Substitutions in a minibinder against an Azospirillum thioesterase domain-containing protein

The surface that the binder covers on this Azospirillum thioesterase domain-containing protein is a stretch of beta strands, bordered by loops and the C-terminal end of the sequence. The binder has 94 residues and lays its first and third helices across the strands. All structures and binding changes here are computed predictions, not measurements.

Target sequence: MPAIFEPRTPDWKARCLTSFEQQPICRTLGIEMAAMEPGFCEMRLPFRADLTQQHGFFHAGMVSTLADNAGGYAALTLMPAGAEVLAVEFKINLMSPAKGEVMIARARVVKPGRTLVITQVEVSMLDGGVEKDCALMQQTAFCVMPK

Starting binder: SGSTYAEAFDRIQRIYQKTQAIAEKKGLEAGLKMVGGEIVDLEALKKELAEKAKKALGEEFDEEVVRDFIDAQIFLGYEKAKELKAAEEELKNQ

Each step alters the incumbent, the best design so far, and is compared with it.

Step 1 combines F9M, Q20M and F75G, and the variant is predicted to perform worse against the target than the starting design. Beforehand, the binder's Phe9 in helix 1 rests on target Leu86, its Gln20 grazes target Glu89, and its Phe75 in helix 3 covers target Val110, Lys111 and Ile118. The variant cannot be placed reliably on the target. Removing two aromatic rings plausibly costs nonpolar contact, but no single substitution can be blamed.

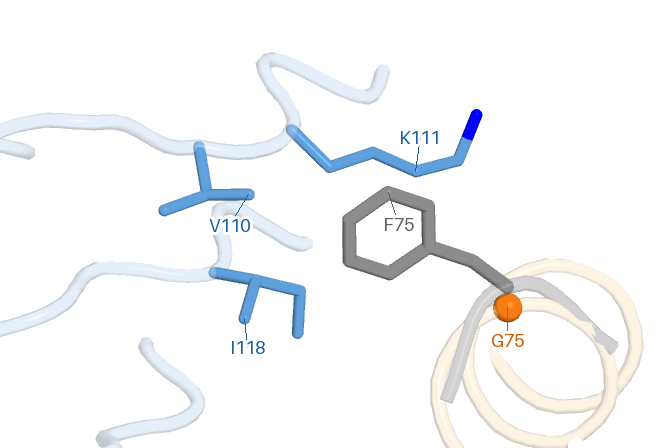
F75G beside target Val110, Lys111 and Ile118, with the old side chain in gray, the new residue in orange and the target's residues in blue. The close-ups each come from a single predicted structure, whose polar contacts are dashed; the discussion ignores those that don't recur across predictions.

Step 2 is T4N, which is expected to leave binding much as it is. In the binder's N-terminal loop, Thr4 only brushes target Lys147, whereas Asn4 lies against it. Closer contact from another small polar residue brings no evident gain, and Thr4 stays.

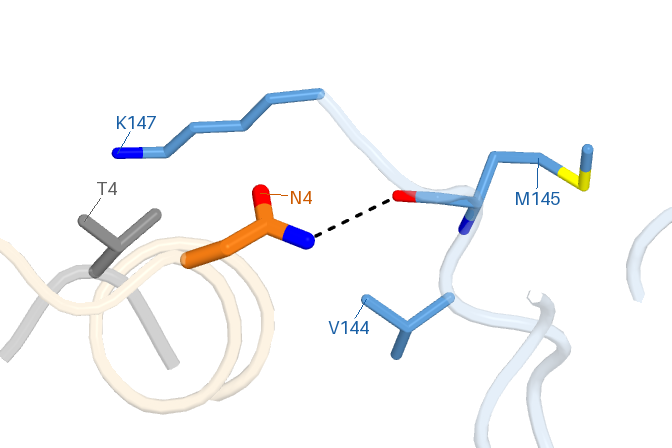
T4N with target Val144, Met145 and Lys147.

With I12M in step 3, the binder is predicted to bind far more avidly. Its Ile12, in helix 1, contacts only target Phe142, while Met12 reaches Thr115 and Val144 as well. The longer, unbranched side chain probably fits the space between them better. Nearby, binder Tyr5 gains a hydrogen bond to the backbone of target Gly82 and contact with Pro146, and binder Phe9 reaches target Phe142. Some contacts go, including the hydrogen bond from binder Gln13 to the backbone of target Val88. I12M is carried forward.

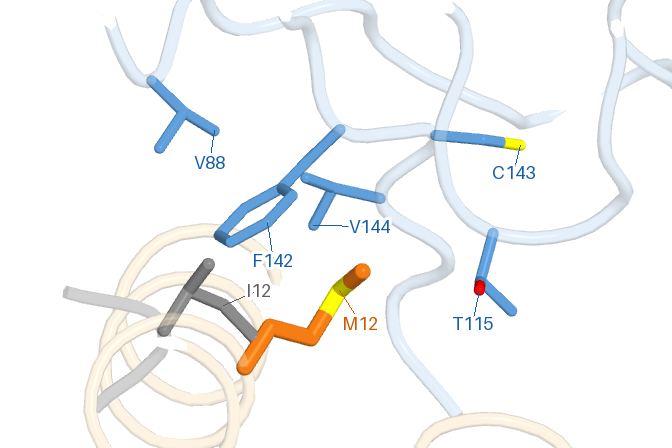
I12M among target Val88, Thr115, Phe142 and Val144.

For D68Y in step 4, the prediction is severely impaired binding. Binder Asp68, in helix 3, hydrogen bonds to the backbone of target Arg114 and Thr115 and to the Thr115 side chain. With tyrosine there, no dependable arrangement of the complex emerges. A short carboxylate suits the hydrogen bond donors of a loop, and a bulky ring probably cannot take its place. Asp68 stays.

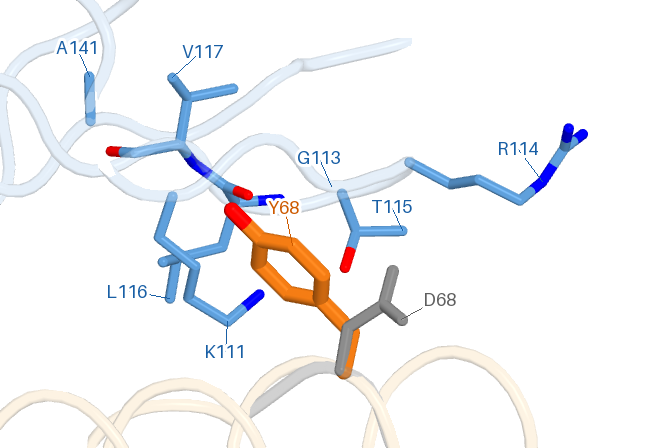
D68Y, with the variant laid onto the earlier design's pose, near target Gly113, Arg114, Thr115 and Leu116.

Bearing the Y5M substitution in step 5, the binder has about the same predicted affinity. Its Tyr5, at the start of helix 1, bonds to the backbone of target Gly82 and lies against Glu84, Val144 and Pro146. Met5 keeps target Glu84 and Val144 and trades the others for Leu86. The hydrogen bond thus seems dispensable when other packing is available. The incumbent keeps Tyr5.

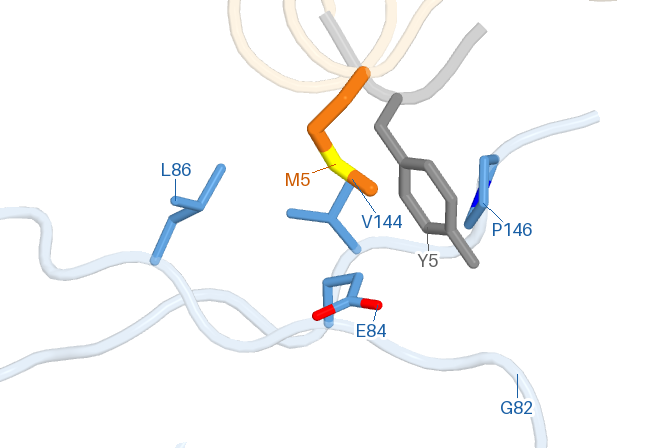
Y5M with target Gly82, Glu84, Leu86, Val144 and Pro146.

In step 6, the S3E variant is predicted to perform better than the incumbent. Ser3, in the binder's N-terminal loop, has no lasting contact with the target. Glu3 lies along target Pro146 and Lys147 and hydrogen bonds to the Lys147 backbone. Binder Arg11 also meets that lysine, and binder Asp62 forms a salt bridge with it. A longer, acidic side chain may help gather the target's tail against the binder. S3E is kept.

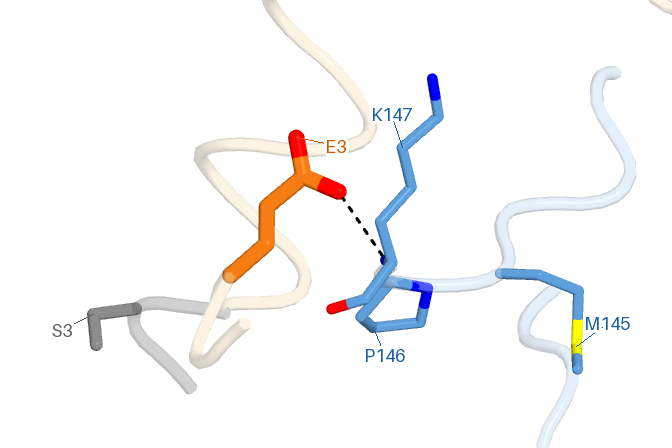
S3E, with the old binder laid onto the new pose, beside target Met145, Pro146 and Lys147.

Step 7 is Y16M, which is expected to compromise binding badly. Binder Tyr16, in helix 1, spans target Val88, Glu89, Leu116, Thr140 and Phe142 and hydrogen bonds to Glu89. Met16 retains only the packing against Val88 and Glu89. The binder shifts, and its Glu3 lets go of the target's tail. A flexible chain apparently cannot replace a broad ring that bridges several strands, so Tyr16 stays.

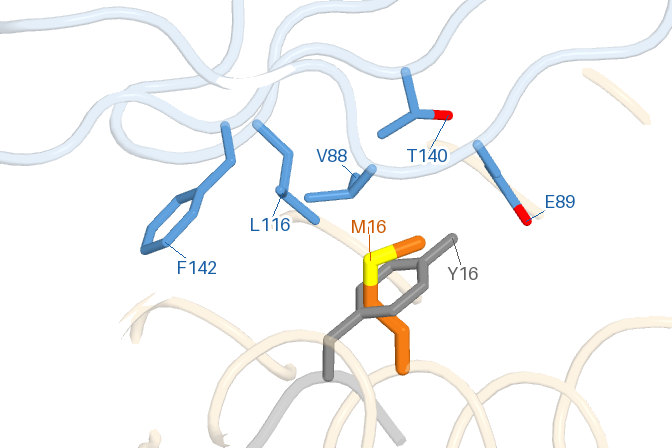
Y16M with target Val88, Glu89, Leu116, Thr140 and Phe142.

With S1T, T4S and D68P in step 8, the binder is predicted to bind far less avidly. Its positions 1 and 4 only skim the target's tail, before and after. Binder Pro68 still touches target Thr115 but makes none of the aspartate's hydrogen bonds, and binder Glu3 and Met12 lose packing contacts. Proline can also distort a helix. Given step 4, D68P is the likeliest cause, although it is not isolated here. None of the three is kept.

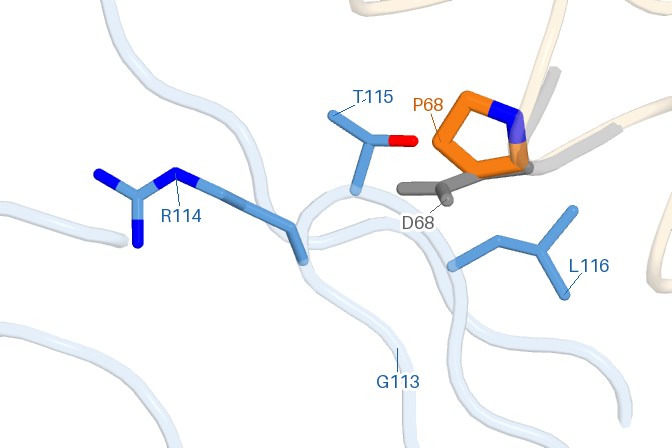
D68P beside target Gly113, Arg114, Thr115 and Leu116.

For Q13A, Q17F and Q20K in step 9, the computed result is improved binding. These three glutamines of binder helix 1 make little or no contact. Afterwards, Ala13 remains marginal, Phe17 settles on target Val88, and Lys20 forms a salt bridge with target Glu89. Both added nonpolar cover and charge pairing could help, but their shares cannot be separated. Although binder Asp68 loses its bond to the backbone of target Arg114, all three substitutions pass into the incumbent.

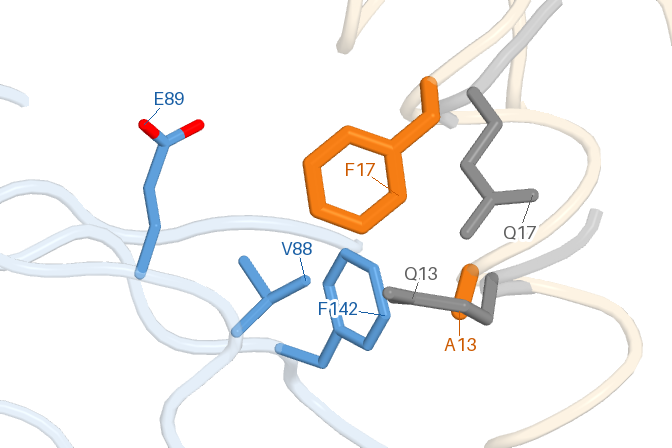
Q13A and Q17F with target Val88, Glu89 and Phe142.

Bearing Y16L in step 10, the binder is modelled as binding far less strongly. Its Leu16 keeps target Val88 and Phe142 but loses Leu116, Thr140 and the hydrogen bond to Glu89. Binder Phe17 also comes off target Val88. As with methionine, being hydrophobic seems insufficient without the reach of a ring. The incumbent stands.

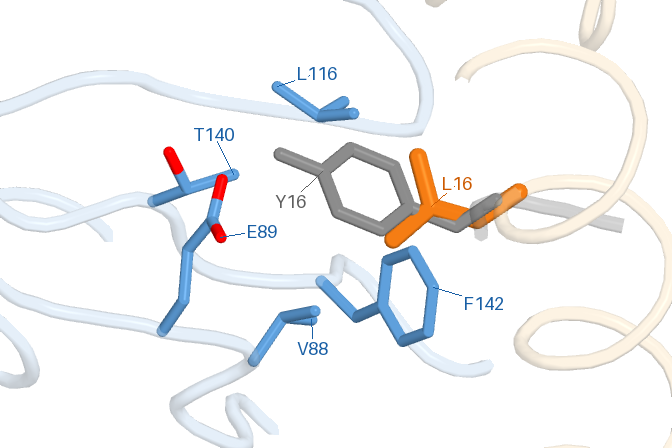
Y16L with target Val88, Glu89, Leu116, Thr140 and Phe142.

In step 11, the variant with G2A, A13L and F75L is predicted to perform worse than the incumbent. Binder position 2 stays at the fringe of target Lys147, and binder Leu13 gains firmer contact with target Phe142. Binder Leu75, however, holds only target Lys111, giving up Val110 and Ile118. That loss may outweigh the gain, though the three effects are confounded. The set is dropped.

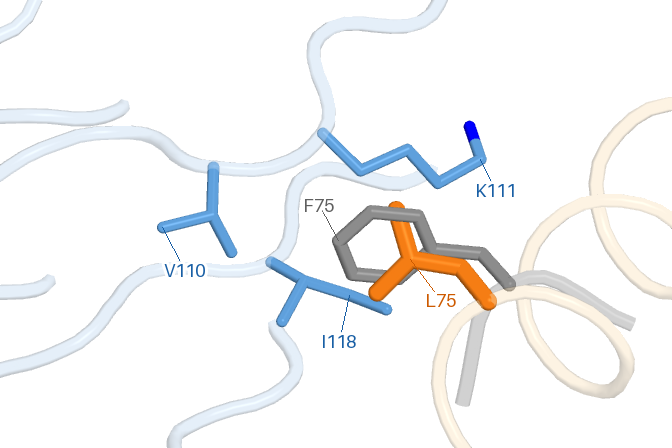
F75L beside target Val110, Lys111 and Ile118.

Step 12 is D71E, which is expected to leave binding essentially untouched. Either acid at this position in binder helix 3 makes only glancing contact with target Lys111. The extra methylene produces no salt bridge, and Asp71 stays.

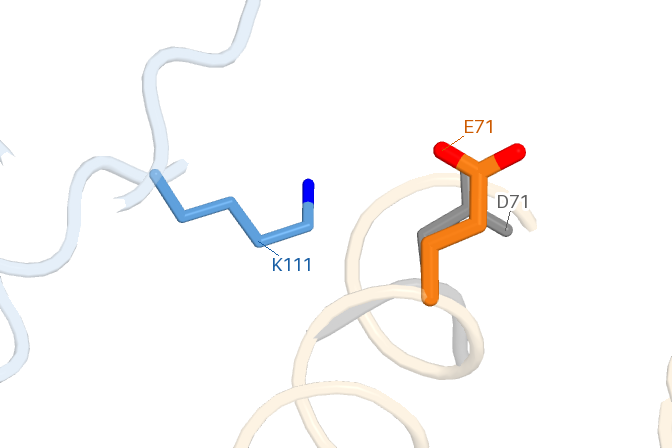
D71E beside target Lys111.

With E3L, Y5W and D62P in step 13, the binder is predicted to hold the target far less avidly. Its Leu3 loses the backbone hydrogen bond to target Lys147, and its Pro62, in a loop, loses the salt bridge to the same residue. Binder Trp5 keeps target Glu84 and Val144 but not Gly82 or Pro146. Loosening several holds on the tail at once is a reasonable explanation, with no one substitution singled out. The incumbent is unchanged.

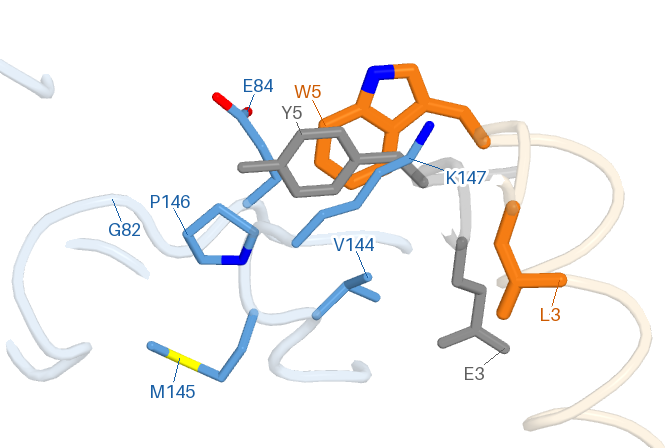
Y5W and E3L with target Gly82, Glu84, Val144, Pro146 and Lys147.

For Y16F in step 14, the prediction is largely unaltered binding. Binder Phe16 cannot hydrogen bond to target Glu89, but it touches that residue and still covers Val88, Leu116, Thr140 and Phe142. Set against methionine and leucine, this suggests that the ring matters much more than the hydroxyl. Tyr16 is retained.

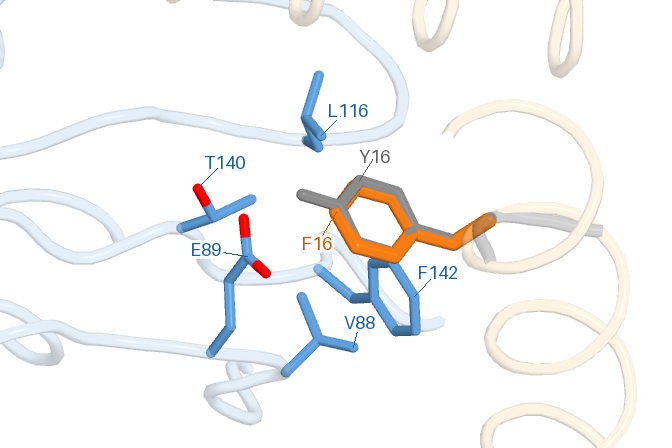
Y16F with target Val88, Glu89, Leu116, Thr140 and Phe142.

Bearing F75V in step 15, the binder is predicted to bind less strongly. Its Val75 touches target Lys111 and Ile118 but falls short of Val110. Elsewhere, binder Asp68 gains a salt bridge to target Lys111, while binder Asp62 loses its bridge to target Lys147. This step isolates position 75 and agrees with the combinations containing glycine or leucine there: the patch seems to need a large side chain. Phe75 stays.

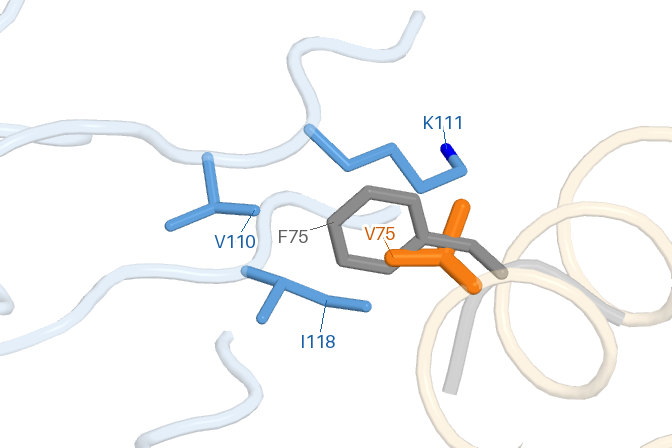
F75V beside target Val110, Lys111 and Ile118.

Step 16 is Y16E, which is expected to weaken binding greatly. Of the tyrosine's partners, binder Glu16 keeps only target Phe142, and binder Phe17 loses target Val88. Besides removing the ring, the substitution puts a negative charge on a mostly nonpolar patch near target Glu89, which is probably unfavorable too. It is not kept.

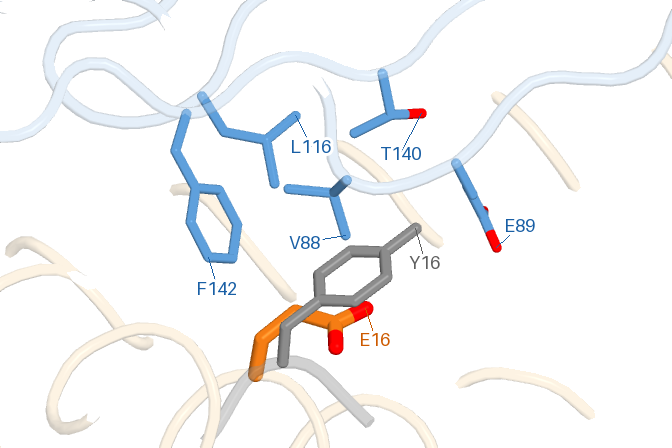
Y16E with target Val88, Glu89, Leu116, Thr140 and Phe142.

The best design overall is the incumbent from step 9, carrying S3E, I12M, Q13A, Q17F and Q20K. Its predicted binding is far better than that of the start, and its interface is modelled with confidence.

Final binder: SGETYAEAFDRMARIYFKTKAIAEKKGLEAGLKMVGGEIVDLEALKKELAEKAKKALGEEFDEEVVRDFIDAQIFLGYEKAKELKAAEEELKNQ

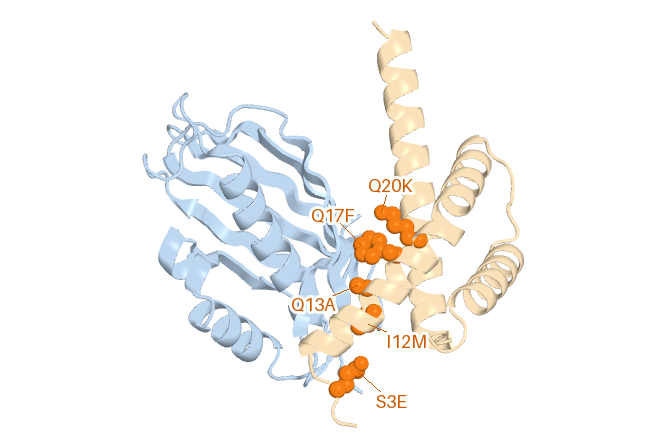
The whole final complex, with the target in pale blue, the binder in pale orange and the side chains that differ from the start as orange spheres.

The predictions favor a binder that covers the target's nonpolar strand surface with side chains of the appropriate shape. That means an aromatic ring at binder position 16, tyrosine or phenylalanine, over target Val88, Leu116, Thr140 and Phe142. It also means methionine at binder position 12, reaching target Thr115, Phe142 and Val144, and phenylalanine at binder position 75, across target Val110, Lys111 and Ile118.

Around this core, they favor polar anchors: binder Asp68 on the target's Thr115 loop, and binder Glu3, accompanied by Asp62, at target Lys147. Binder Ala13, Phe17 and Lys20 are favored as a set, adding cover on target Val88 and a counter-charge for Glu89. Binder positions 4, 5 and 71 tolerate the single substitutions tried. The things to avoid are a non-aromatic residue at 16, a smaller one at 75, a bulky ring or probably proline at 68, and combinations that strip the polar contacts from the target's tail.